Client: The target is YukD, of the WXG100 protein secretion system (Wss) in Pseudobutyrivibrio.

Target sequence: MNEKVVMIFHLGEKSVDIEAPLDITANEFVLGINTGFNLGLDLNNPDENFLRAENPVALVKGEKTLAELGLRNGTSIFAPQR

Starting nanobody, numbered sequentially: DVQLVESGGGLVNPGGSLRLSCAASGRTSGILAMGWFRQAPGKEREFVVAIEPGGKIIDAVSLEGRFTISRDNAKNTVYLQINSLRPEDTAVYYCASIVRLSRSERIPFAFSFYWGQGTLVTVSS

Co-folded model of the target and the binder:
Amino acid sequence: MNEKVVMIFHLGEKSVDIEAPLDITANEFVLGINTGFNLGLDLNNPDENFLRAENPVALVKGEKTLAELGLRNGTSIFAPQR
Amino acid sequence: DVQLVESGGGLVNPGGSLRLSCAASGRTSGILAMGWFRQAPGKEREFVVAIEPGGKIIDAVSLEGRFTISRDNAKNTVYLQINSLRPEDTAVYYCASIVRLSRSERIPFAFSFYWGQGTLVTVSS
Repeated sequence: MNEKVVMIFHLGEKSVDIEAPLDITANEFVLGINTGFNLGLDLNNPDENFLRAENPVALVKGEKTLAELGLRNGTSIFAPQR
Repeated sequence: DVQLVESGGGLVNPGGSLRLSCAASGRTSGILAMGWFRQAPGKEREFVVAIEPGGKIIDAVSLEGRFTISRDNAKNTVYLQINSLRPEDTAVYYCASIVRLSRSERIPFAFSFYWGQGTLVTVSS
């Protein structure tokens, strides 16, 4: 069973509701967001290969799943500062 | 749902080349990107490269031009050409697909990942 959650992706002053399954890894989620919003992140660059979360505060990077990071309905997601 | 089938792995000499294939079937109209990850023995799975239906390439590992991805939209198939193979390229190569799920005004973006079962590439001295 793939539980899915609705999160809020923040792009500057705009925000967009997104839905993703909790059983994917942080790295997979980052690739999906990068691709879906055409962010242009360099996934080989450790300064760019992550997202930031609030509610809870978390670094979205690595092989933990979104569930393991505690992401949930209403979590806010932010791109790295560039 | 999307199903992915890899092929083309095998044993190759250093300096050689291999071409991996990944064919997608099922709900392929939602595919946002297809690409490759690899996992060497004792290491974490790492992203290699992906390509979008329009041809845009997303590189995540410095490959020094040795890895070239291409796609055949008519066959829903992507290919990974690996040249100048080195022993450190030995890994299981996994095809992956990012698939956009249905869009609504309430949730304008939803997606999931689908994985193949992997194909082993062994580079022996």

Consultant: All structures and binding outcomes here come from computational prediction, with nothing measured in an assay.

Client: What does the first step, I98V/L101Y, do?

Consultant: The pair is predicted to be tolerated, ranking about level with the start. Both edits lie in the binder's CDR3. I98 rests against the target's helix residues L31, G32 and T35, and the shorter valine loses T35. L101 only grazes the target's K4, whereas tyrosine hydrogen-bonds to the target's E19. A loss and a gain may cancel, or neither may matter much. The starting design remains the current lead.

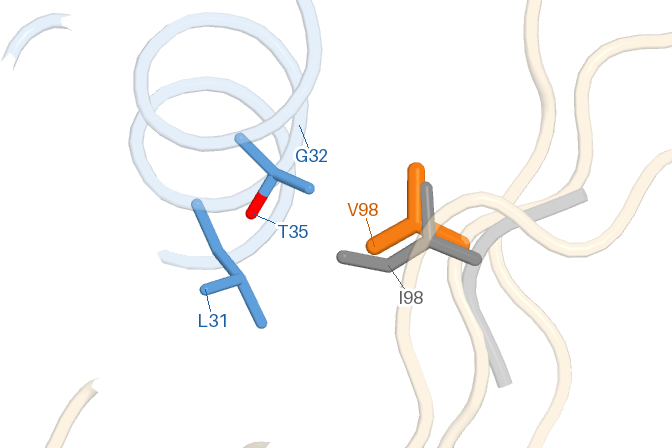
I98V beside target residues L31, G32 and T35, with the old side chain gray, the new one orange and the target's residues blue. Each close-up shows one of several predicted models, with close polar atoms joined by dashes; some don't hold up in repeat predictions, and the text doesn't count them.

Client: And F111V, further along CDR3?

Consultant: It is predicted to bind worse and is dropped. F111 makes a backbone hydrogen bond with the target's E19 and sets its ring among A20, F29, G32 and I33, where a strand meets a helix. The variant cannot be placed reliably, so its contacts are unknown, but valine is probably too small to fill that hydrophobic space.

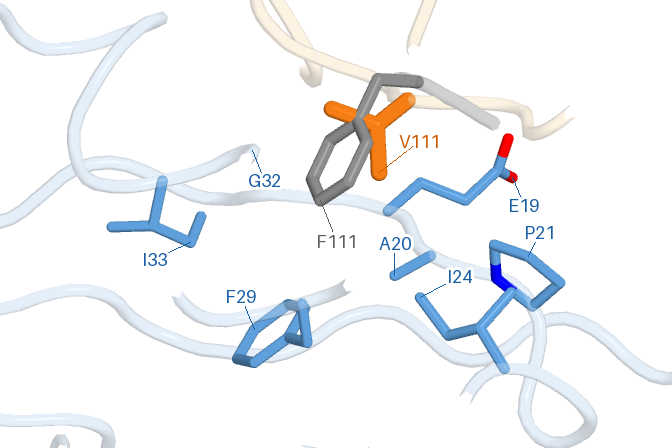
F111V with target residues E19, A20, P21, I24, F29, G32 and I33.

Client: What about I98H/F109N?

Consultant: This pair underperforms in silico, with no dependable binding mode, so the current lead stays. The binder's F109 lies against the target's I18, G36 and F37 and pairs its backbone with E19. Both edits put polar groups on largely nonpolar surfaces, a plausible cost, though this step cannot divide the blame.

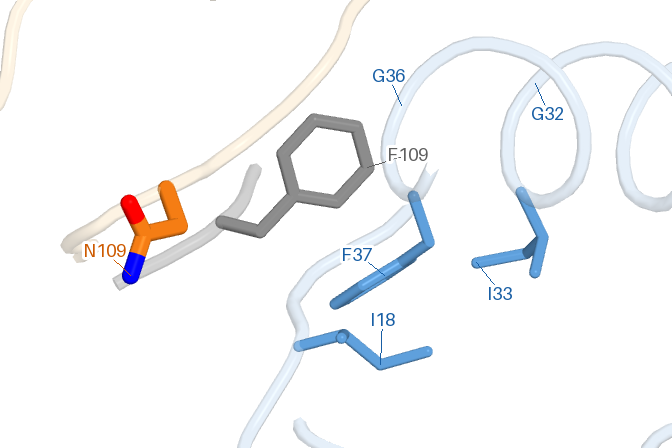
F109N, laid onto the earlier design's pose, with target residues I18, G32, I33, G36 and F37.

Client: How does K56L fare in CDR2?

Consultant: It ranks worse and is set aside. K56 hydrogen-bonds to N38 in a target loop, which a leucine side chain cannot do. Losing that polar link may be why the modelled complex becomes uncertain.

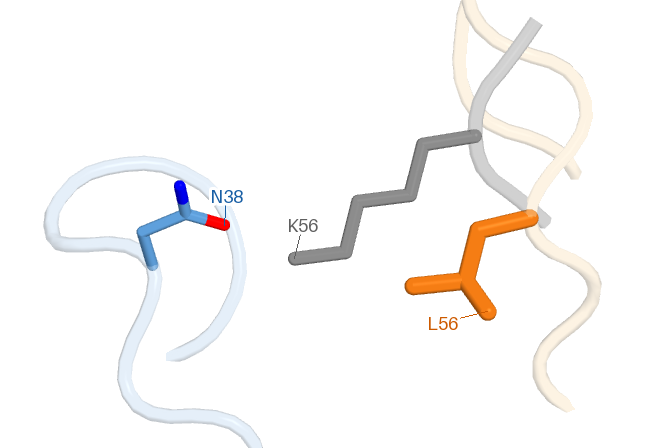
K56L near the target's N38.

Client: What happens with A110Y?

Consultant: The edit is predicted to diminish binding and is not kept. The binder's A110 touches the target's E19, between the two phenylalanines that bond to that residue's backbone. No reliable pose emerges with tyrosine, whose bulk might disturb this close pairing.

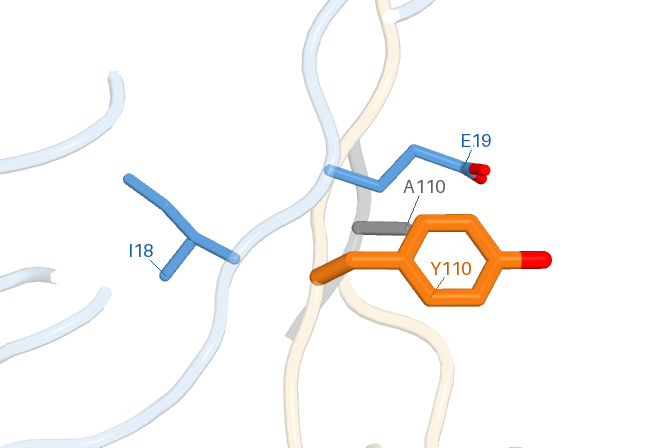
A110Y beside the target's I18 and E19.

Client: And F109R?

Consultant: Arginine is predicted to be damaging, so the current lead is unchanged. The variant's placement is unresolved. Where the phenyl ring meets the target's I18, G36 and F37, a charged group would likely shed water with little to compensate it.

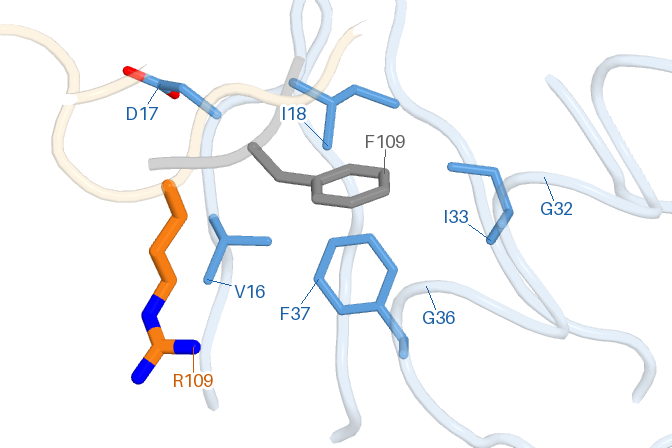
F109R with target residues V16, D17, I18, G32, I33, G36 and F37.

Client: What does P108Q do?

Consultant: It is predicted to bind far better and becomes the current lead. In CDR3, P108 touches V16 and D17 on a target strand, but proline has no backbone NH to donate. Glutamine keeps the V16 contact and forms a backbone-to-backbone hydrogen bond with D17, so the gain plausibly comes from extending the strand pairing.

Other contacts shift too. The binder's F109 trades the target's I18 for I33, F111 reaches the target's I24, and framework residue R45 forms a salt bridge with the target's E28.

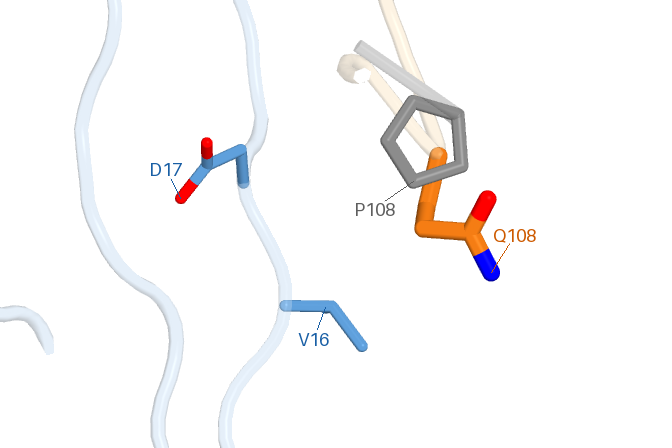
P108Q alongside the target's V16 and D17.

Client: With Q108 in place, how does A110V/F111W compare?

Consultant: It ranks far worse than the current lead and is discarded, with no trustworthy pose. Valine adds a branch beside the target's E19, while tryptophan needs more room among the target's A20, I24, F29, G32 and I33. Crowding is a reasonable guess, but either edit could be responsible.

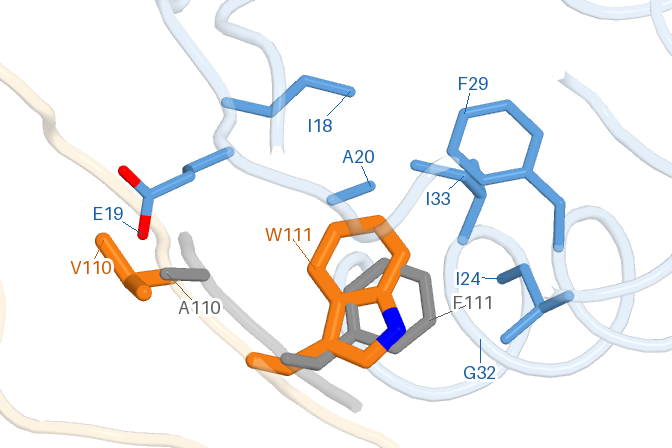
A110V/F111W with target residues I18, E19, A20, I24, F29, G32 and I33.

Client: And F111H/F113R?

Consultant: Binding is predicted to fall sharply, and neither edit is carried forward. F113, also in CDR3, lies against the target's E28 and L31. Arginine might seem a good partner for E28, but the pair gives up hydrophobic surface at both positions, including the well-enclosed 111. The complex is too uncertain to show whether any salt bridge forms, and the two effects cannot be separated.

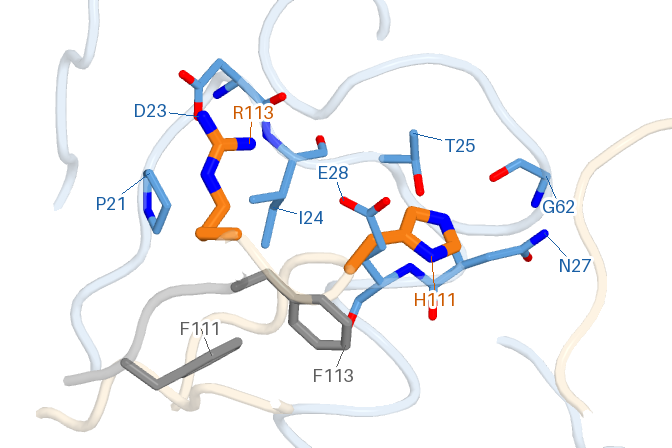
F111H/F113R, laid onto the earlier design's pose, with target residues P21, D23, I24, T25, N27, E28 and G62.

Client: What about I107L?

Consultant: It underperforms by a wide margin in silico, so isoleucine stays. Both side chains touch the target's V6, D17, I18 and E19, and those contacts do not explain the drop. Nearby, the binder's F109 loses the target's I33, and F111 loses I24. Isoleucine's branch next to the backbone favors an extended strand, so it may help seat the rest of CDR3.

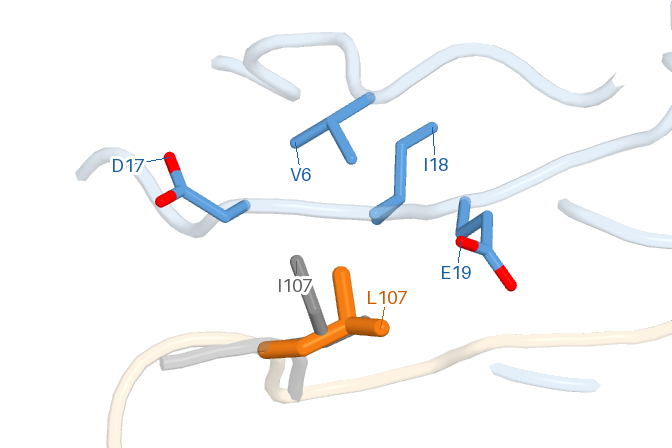
I107L with target residues V6, D17, I18 and E19.

Client: How does A110S do?

Consultant: It is predicted to be neutral, and the current lead keeps alanine. Serine preserves the contact with the target's E19 and adds a hydrogen bond to it, perhaps worth little where water competes. Taken with A110Y, this suggests that small size matters more here than polarity.

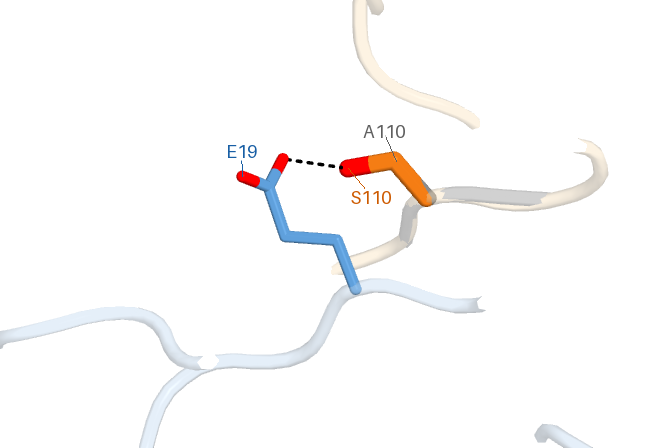
A110S beside the target's E19.

Client: And F109V?

Consultant: That edit is predicted to be very damaging and is left out. In the current lead, F109 covers the target's I33, G36 and F37, while the valine variant has no convincing pose. Hydrophobic character alone seems insufficient, and the ring's reach and flat face probably matter as well.

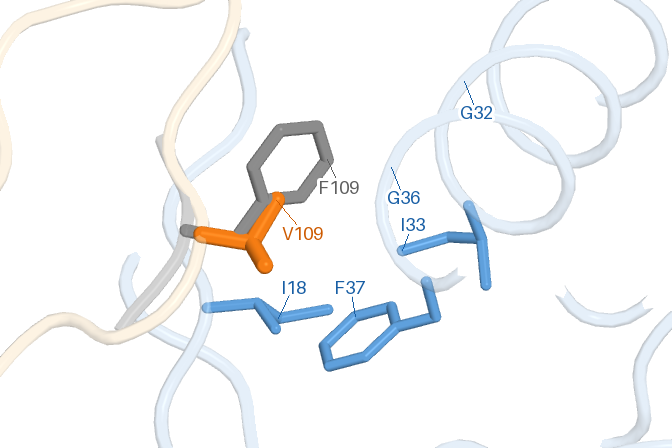
F109V with target residues I18, G32, I33, G36 and F37.

Client: What comes of I98R?

Consultant: It ranks far worse, leaving the current lead in place. The binder's I98 sits on the target's L31, G32 and T35, an uncharged patch. No reliable complex is predicted with arginine, which is probably too long and too polar for that spot.

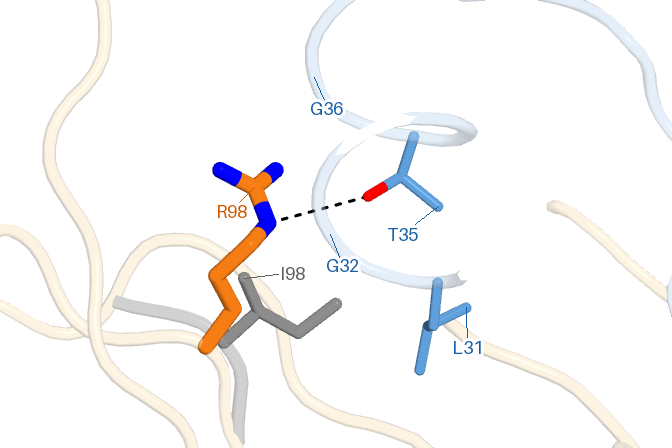
I98R with target residues L31, G32, T35 and G36.

Client: And I98K, at the same position?

Consultant: Lysine is also predicted to bind far worse and is dropped, again without a settled pose. It is slimmer than arginine but brings the same charge to the target's L31, G32 and T35. With valine tolerated in the I98V/L101Y pair, the position appears to favor a compact aliphatic residue.

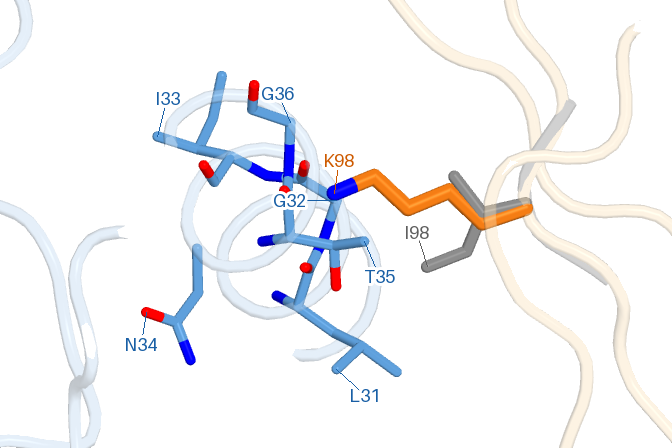
I98K, laid onto the earlier design's pose, with target residues L31, G32, I33, N34, T35 and G36.

Client: What does I58F do in CDR2?

Consultant: It is predicted to diminish binding, so I58 is retained. Isoleucine sits against the target's T35, whereas phenylalanine only skims it. The larger, rigid ring may be unable to settle against the helix, leaving less contact despite its size.

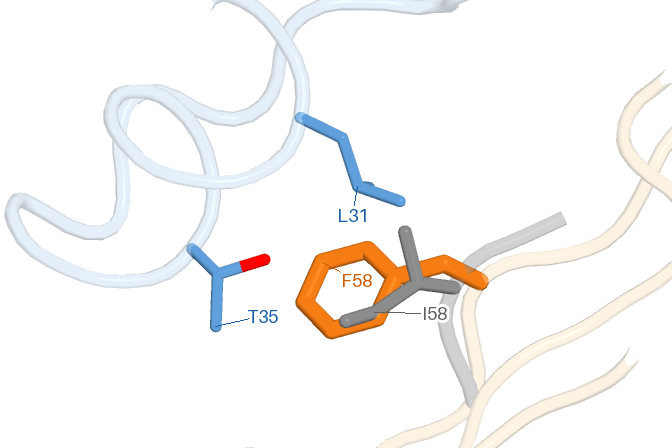
I58F near the target's L31 and T35.

Client: And S112T?

Consultant: It outperforms the current lead in silico and takes its place, alongside the earlier Q108. In CDR3, S112 hardly reaches the target's P21, while threonine makes firm contact. Its extra methyl group plausibly fills a small gap against the proline ring, and its branched shape may also steady the loop.

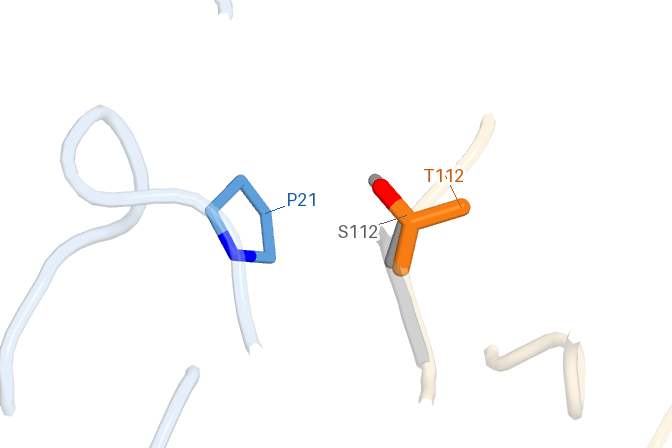
S112T beside the target's P21.

Client: How about F109S?

Consultant: It is predicted to bind far worse and is rejected. The variant cannot be positioned with confidence, but a small polar serine would presumably leave the target's I33, G36 and F37 uncovered. Together with the arginine and valine results, this points to a need for a large nonpolar side chain.

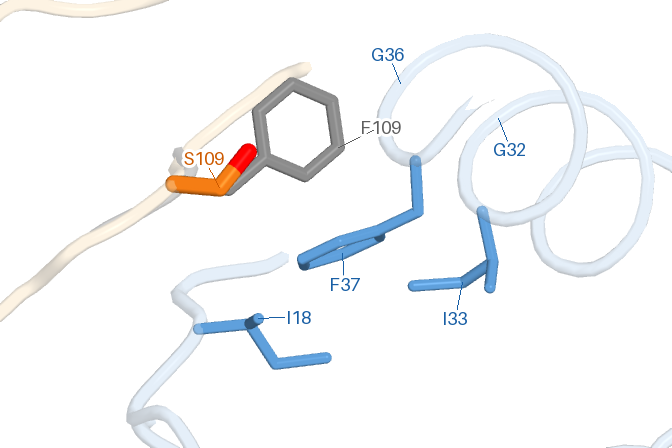
F109S with target residues I18, G32, I33, G36 and F37.

Client: What happens with E52K/F113Y?

Consultant: The pair is predicted to boost binding and becomes the current lead. In CDR2, E52 makes only glancing contact with the target's T35 by this stage, whereas lysine lies along T35 and hydrogen-bonds to N38. At 113, tyrosine keeps the contact with the target's E28, exchanges L31 for I24 and adds a hydrogen bond to the E28 backbone.

Meanwhile the binder's K56 loses its own bond to N38, and T112 loses its contact with P21. Lysine's reach and tyrosine's hydroxyl are both plausible contributors, but neither is tested alone.

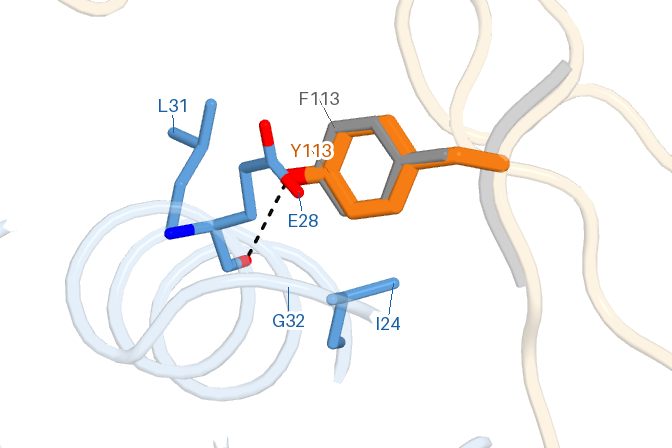
F113Y with target residues I24, E28, L31 and G32.

Client: Which design is best overall?

Consultant: The one carrying E52K/P108Q/S112T/F113Y. It ranks far better than the start, and its interface is predicted with confidence.

Final sequence: DVQLVESGGGLVNPGGSLRLSCAASGRTSGILAMGWFRQAPGKEREFVVAIKPGGKIIDAVSLEGRFTISRDNAKNTVYLQINSLRPEDTAVYYCASIVRLSRSERIQFAFTYYWGQGTLVTVSS

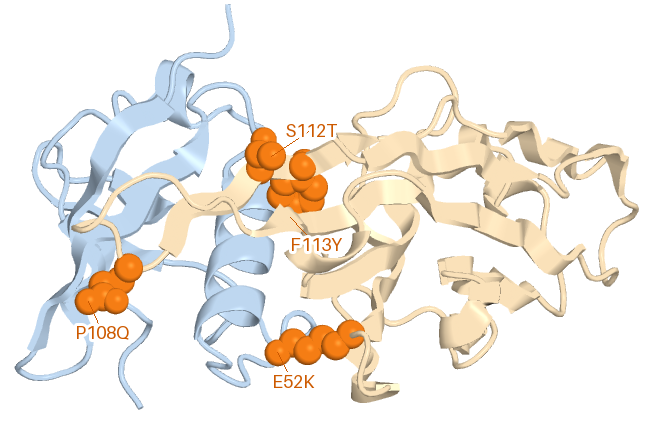
The whole final complex, with the target pale blue, the binder pale orange and the side chains that differ from the start as orange spheres.

Client: So what does this target want from a binder?

Consultant: The predictions favor a CDR3 that runs along the target's strand from V16 to E19, bonding backbone to backbone through binder positions 108, 109 and 111. Glutamine at 108 brings the largest predicted gain, probably by freeing the backbone. Phenylalanines at 109 and 111 cover the hydrophobic surface around the target's F29, I33 and F37. Around them, the binder does best with isoleucine at 107, a small residue at 110 and threonine at 112.

Along the target's helix, the predictions favor compact aliphatic residues at binder positions 58 and 98, near L31 and T35, and an aromatic at 113 beside E28, which also pairs with the binder's R45. A CDR2 lysine able to reach the target's N38 appears useful, and the best design combines K52 with Y113.

They argue against proline at 108, charge at 98 or 109, smaller side chains at 109 or 111, bulky rings at 58 or 110, and leucine at 56 or 107.